The target is the PH domain of human Rho guanine nucleotide exchange factor 2.

Target sequence: KLIHDGCLLWKTATGRFKDVLVLLMTDVLVFLQEKDQKYIFPTLDKPSVVSLQNLIVRDIANQEKGMFLISAAPPEMYEVHTASRDDRSTWIRVIQQSVR

Starting binder sequence: PRARLRRLRAADFDSEDVARDLVAYARWAEGRPSTLEVFENPDGTRTWRLTDEETGEELTFVYDRNGRRIAARRRQ

This is the structural model for those sequences.
């Protein structure tokens, strides 16, 4: 079941930002890239499916559009940026509600 | 009449089959360069075609207009 979706910026290991479509499902987050009406499951620098189990979400104190997703499965940290502070607040809320 | 590429829509995931299959596709695609194409067929069904870009392997799934999966095929 899809709970929430949106376009976010994924910060890669080189510091570059890539547009991703993020799907919040009942038990996972799924990241996709859209290109020419096709969808790519990104193999950027980290896995594109993240379990909500034990996922921690934190805002980035001095970057109002930034948040960290601290994942246990896979054991990775994702930095993603939203379009606005309000969008960030919404994403944090819906993710935290779905984790519990 | 031909199948037409279209975008994923939030309403597509009202179907439990479609939502579950997306997650399965994403897990299948981990570690491989793959592409998902979504087609709307003239008869109202939808086709999802997942292609492994290195091997050319294709997975094709067909959903009826209510989002129930009615066919699945693998082609190498």
């Amino acid at each position: 079941k899809l709970i929430h979706d949106g376009c976010l910026l994924w910060k890669t290991a080189t510091g570059r930002f890539k547009d991703v479509l993020v799907l919040l499902m009942t038990d996972v987050l799924v990241f996709l890239q859209e290109k020419d009406q096709k969808y790519i499951f990104p193999t950027l620098d980290k896995p594109s499916v993240v379990s909500l189990q034990n996922l921690i979400v934190r805002d980035i104190a001095n970057q109002e559009k930034g948040m960290f997703l601290i994942s246990a499965a896979p054991p990775e940290m994702y930095e993603v940026h939203t379009a606005s502070r309000d969008d960030r607040s919404t994403w944090i809320r819906v993710i935290q509600q779905s984790v519990r | 009449p031909r199948a037409r590429l279209r975008r994923l829509r939030a309403a597509d995931f009202d179907s439990e089959d479609v939502a579950r299959d997306l997650v399965a596709y994403a897990r299948w695609a981990e570690g491989r360069p793959s592409t998902l194409e979504v087609f709307e067929n003239p008869d109202g069904t939808r086709t999802w075609r997942l292609t492994d870009e290195e091997t050319g392997e294709e997975l094709t799934f067909v959903y009826d207009r209510n989002g129930r999966r009615i066919a699945a095929r693998r082609r190498q």

Every structure and binding outcome described here is predicted by computation rather than measured.

The first variant combines L5T and L8F in the binder's opening loop, and the predicted loss is large. L5 originally grazes target Q37, while L8 rests against target Y39 and makes a backbone hydrogen bond to it. The variant cannot be placed reliably on the target. Phenylalanine may be too bulky here, but neither edit is tested alone.

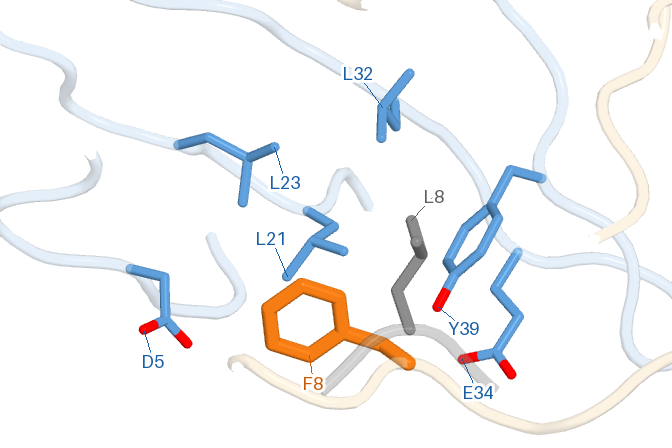
L8F is shown near target L21, L23, L32, E34 and Y39, with the old side chain gray, the new one orange and target residues blue. Here and below, any dashes link polar atoms that lie close in one sampled model; the text goes by what most predictions agree on, which may be fewer bonds.

S34Y, in the binder's first strand, leaves computed binding about level. Serine lightly touches target Y39, I40 and F41; with tyrosine, the position forms a backbone hydrogen bond to F41, and binder E30 meets target P47. These additions bring no clear benefit, so the starting design remains the baseline.

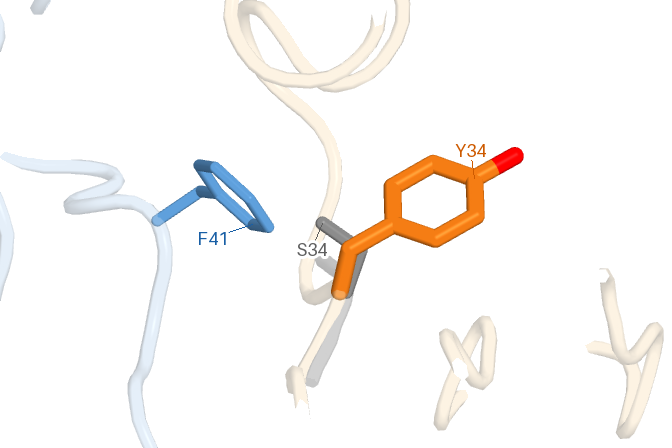
S34Y is shown beside target F41.

Pairing L8V with L22W is predicted to be very harmful. In the baseline, loop residue L8 engages target Y39, and L22, in the second helix, lies against target F41. Afterward, no dependable binding arrangement emerges. A shortened side chain at one aromatic contact or an oversized one at the other could be responsible.

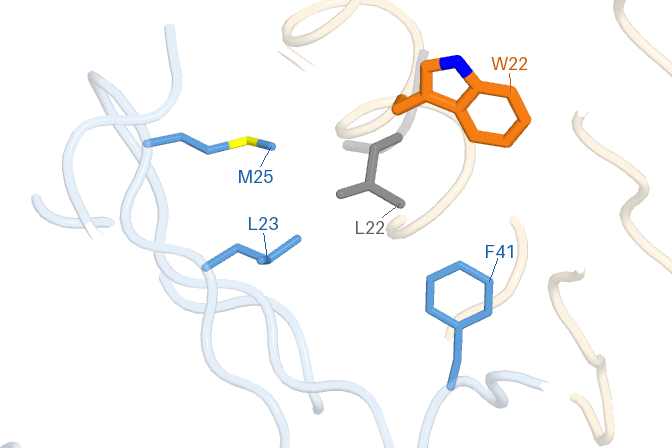
L22W is shown with target L23, M25 and F41.

R27K, in the second helix, has a neutral predicted effect. Lysine only skims target V49, which arginine contacts more fully. Binder L22 and E30 pick up target V30 and P47, respectively, while binder V23 and L36 lose target V28 and F41. The changes may cancel, and the edit is not kept.

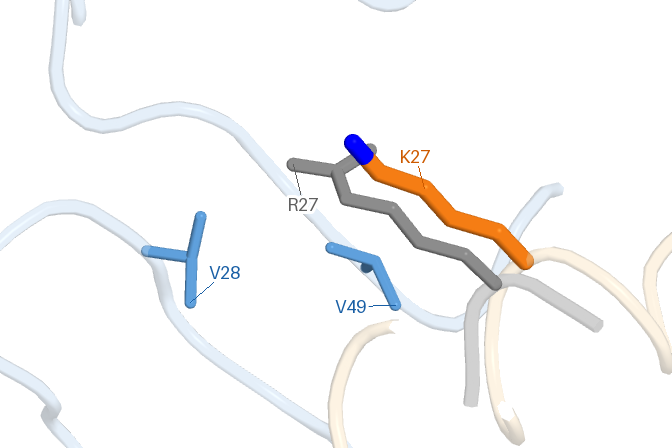
R27K is shown near target V28 and V49.

At the same position, R27Y is predicted to be harmless but no improvement. Tyrosine preserves the contact with target V49, although binder F13 loses target M25. Since arginine, lysine and tyrosine fare alike, a positive charge seems unnecessary here.

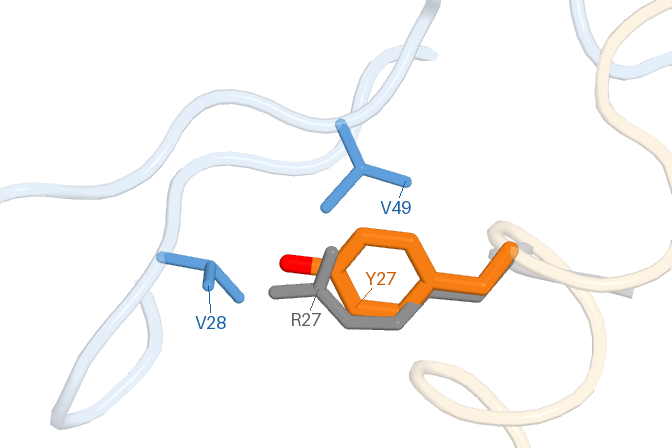
R27Y is shown near target V28 and V49.

With the loop edits R6L and R32P, computed binding goes down sharply. The arginines only brush target Q37 and T43, respectively, yet the variant has no convincingly modelled complex. Such light contacts explain little. Proline may distort its loop, but its effect cannot be separated from that of leucine.

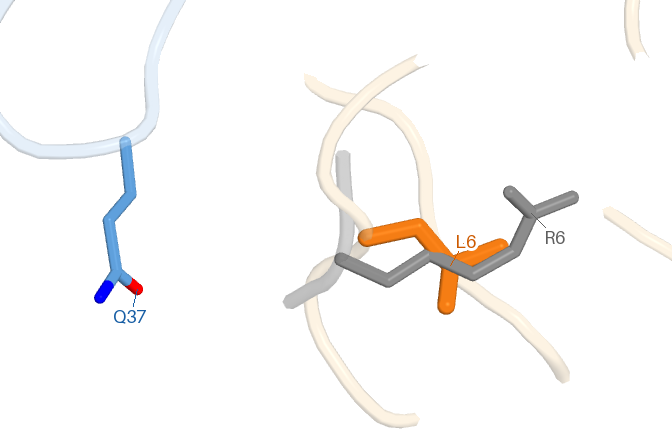
R6L is shown beside target Q37.

S34A gives a predicted gain and becomes the baseline. This strand position trades serine's glancing contacts for a backbone hydrogen bond to target F41, while binder E37 loses its salt bridge to target K38. Tyrosine made the same hydrogen bond without a gain, so the bond alone is an insufficient explanation. A small, nonpolar side chain may suit the tight approach to F41.

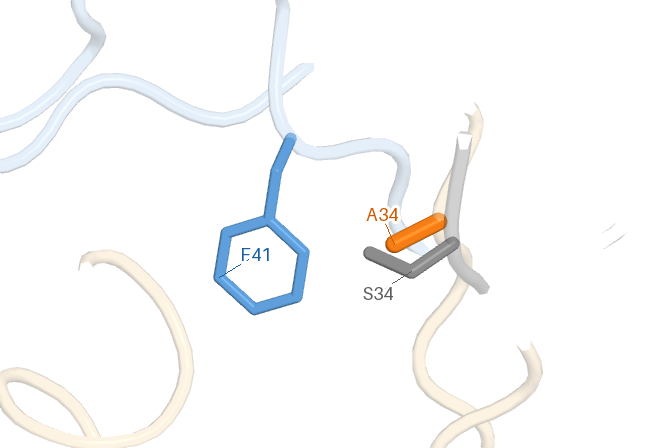
S34A is shown beside target F41.

For R32Y, the predicted effect is strongly negative. The loop's arginine just reaches target T43, and tyrosine makes similarly faint contact with target F41 and T43. The contacts do not account for the loss, though both variants that replace this arginine fare poorly.

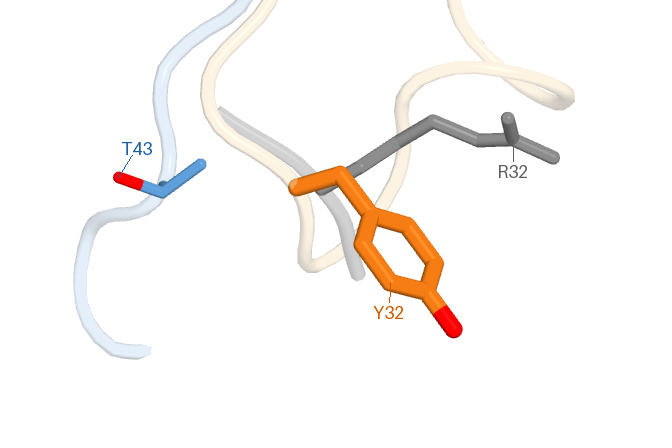
R32Y is shown near target T43.

G31H, one position earlier in that loop, makes no appreciable predicted difference. Glycine skims target T43, whereas histidine has no persistent partner on the target. The position appears peripheral, and the baseline stays.

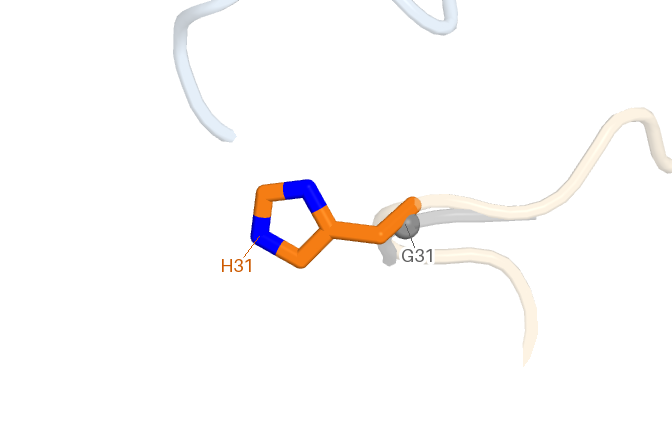
G31H is shown with no target residue close enough to draw.

Computed binding also holds steady with A10E, in the first helix. Glutamate turns alanine's light touch on target L2 and D5 into fuller contact, but brings its negative charge close to that of D5. Repulsion may offset the added contact, and the edit is left behind.

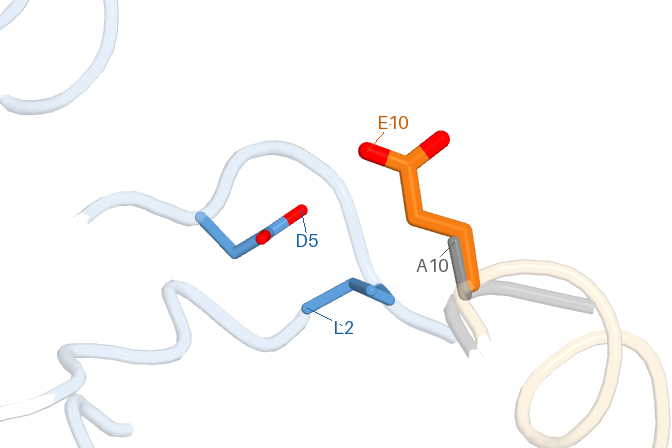
A10E is shown with target L2 and D5.

The loop edit E53A is predicted to be harmless, without displacing the baseline. Glutamate lies at the fringe of target K38, and alanine keeps no lasting target contact. Despite their opposite charges, E53 and K38 appear to contribute little as a pair.

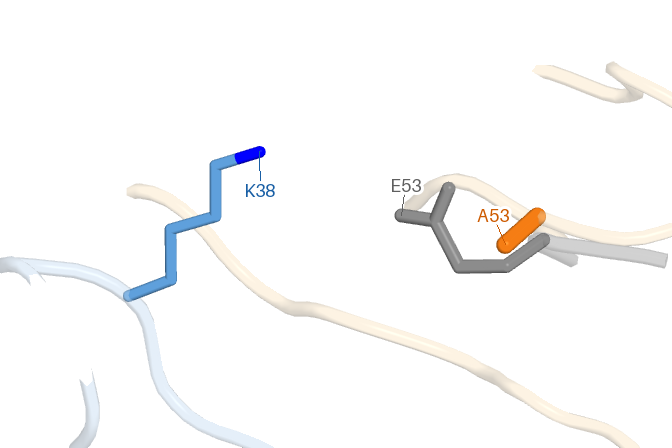
E53A is shown near target K38.

Together, V23A and L36V produce a large predicted loss. In the second helix, alanine retains only a trace of valine's contact with target V28. In the first strand, valine keeps leucine's backbone hydrogen bond to target Y39 and its contacts with Y39 and F41. Binder A19 and T35 gain target M25 and I40, and the salt bridge from binder E37 to target K38 returns, without rescuing the variant. Both edits remove hydrocarbon, so looser packing is plausible, but either could be the cause.

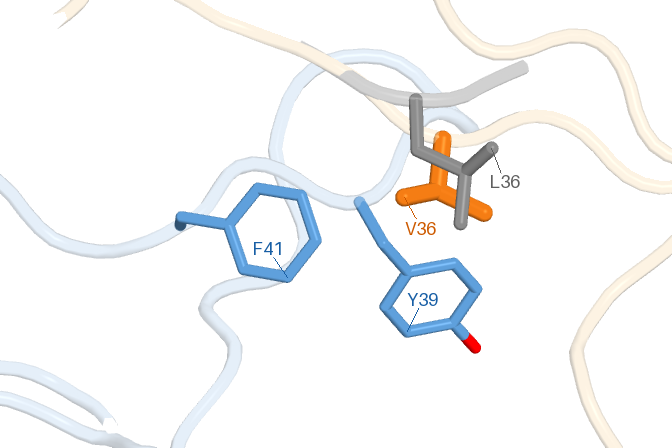
L36V is shown with target Y39 and F41.

The combination of Y25F, E37I and V38I is predicted to be helpful, and all three enter the baseline. In the second helix, F25 maintains tyrosine's contact with target F41 without the hydroxyl. In the first strand, I37 replaces glutamate against target K38, whose side chain offers a hydrocarbon stretch as well as a charge. I38 reaches target Y39, where valine had no stable contact. A more nonpolar interface may explain the gain, though no single edit can be credited.

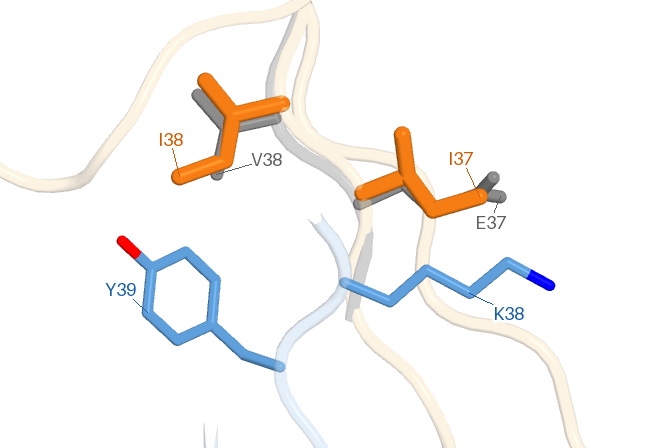
E37I and V38I are shown with target K38 and Y39.

Computed binding goes down steeply with L36Y. Like leucine, tyrosine contacts target Y39 and F41 from the first strand and keeps the backbone hydrogen bond to Y39. However, binder A34 loses its hydrogen bond to F41, and binder L50 loses contact with that ring. The larger side chain probably disturbs its neighbors' fit, and leucine is retained.

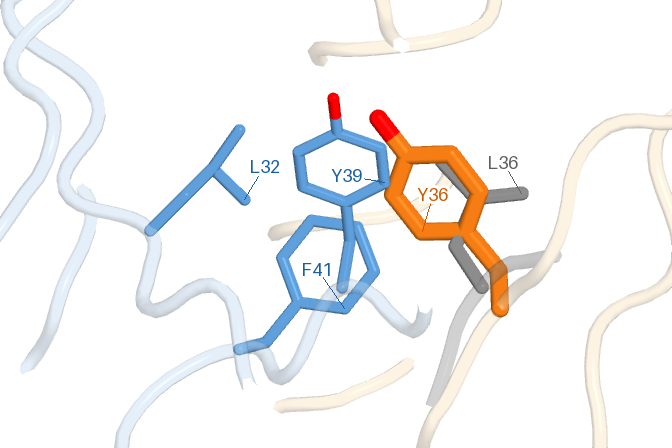
L36Y is shown among target L32, Y39 and F41.

A19R with L50F yields a large predicted gain, and both are carried forward. In the second helix, alanine only grazes target K1 and M25; arginine lies along M25 and forms a salt bridge with target D27. In the second strand, phenylalanine takes over leucine's contact with target F41. Binder F13 adds contact and a backbone hydrogen bond with target K1, and binder A34 settles against F41, although binder I38 loses target Y39. Charge pairing and aromatic packing could both contribute, but their shares are unresolved.

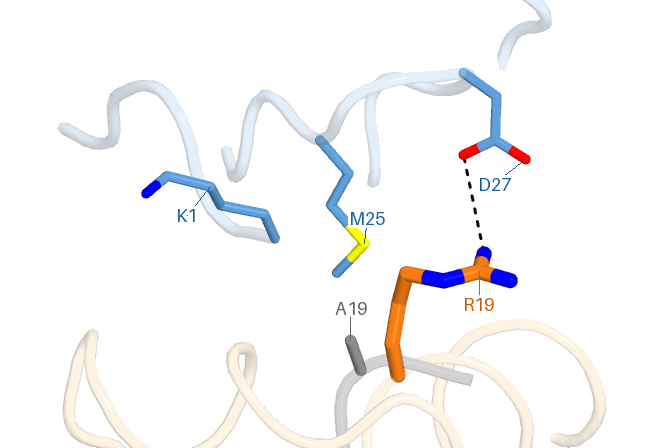
A19R is shown with target K1, M25 and D27.

F13N, in the first helix, is predicted to be very harmful. Phenylalanine spans target K1, L2, L23 and M25 and makes a backbone hydrogen bond to K1; asparagine keeps only the L2 contact. Binder I38 regains target Y39, but binder A34 and T35 lose side-chain packing with target F41 and I40. A small polar group apparently cannot replace the ring on this hydrophobic patch, and the baseline stands.

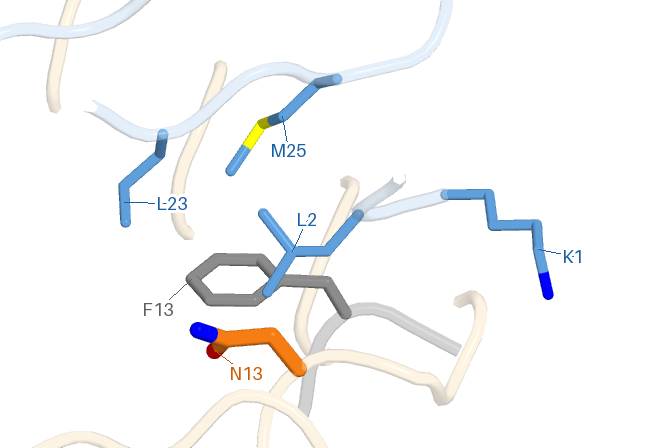
F13N is shown with target K1, L2, L23 and M25.

The best design overall carries A19R, Y25F, S34A, E37I, V38I and L50F. Its predicted binding is far better than that of the start, and its interface is modelled with confidence.

Final binder sequence: PRARLRRLRAADFDSEDVRRDLVAFARWAEGRPATLIIFENPDGTRTWRFTDEETGEELTFVYDRNGRRIAARRRQ

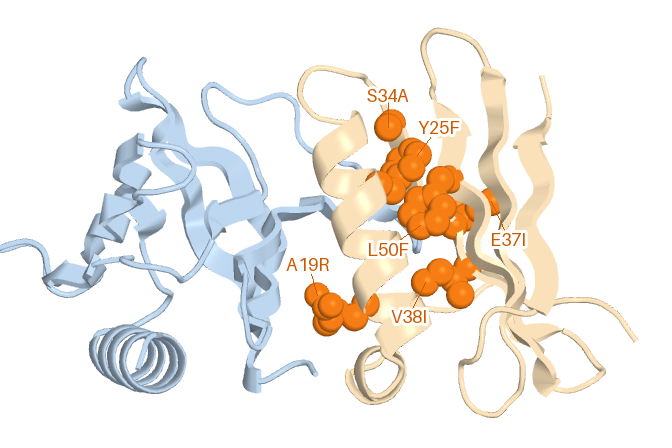
The final complex is shown with the target pale blue, the binder pale orange and the side chains that differ from the start as orange spheres.

The predictions favor a binder that surrounds target F41 with nonpolar side chains, here L22, F25, A26, A29, A34, L36 and F50. Backbone hydrogen bonds from binder positions 34 and 36 to target F41 and Y39 secure the adjoining strand, with alanine preferred at 34 and leucine at 36. Binder F13 supplies a large hydrophobic ring for target L2, L23 and M25, while binder L8 covers target Y39. The best design also places I37 against target K38 and pairs R7 and R19 with target E34 and D27, though these contributions are not isolated.

The predictions argue against a small polar residue at binder position 13, tyrosine at 36, and replacing R32. They suggest caution, from paired edits only, about changing L8 or L22, or shrinking V23 and L36. Binder positions 10, 27, 31 and 53 tolerate the substitutions tried but offer no predicted gain.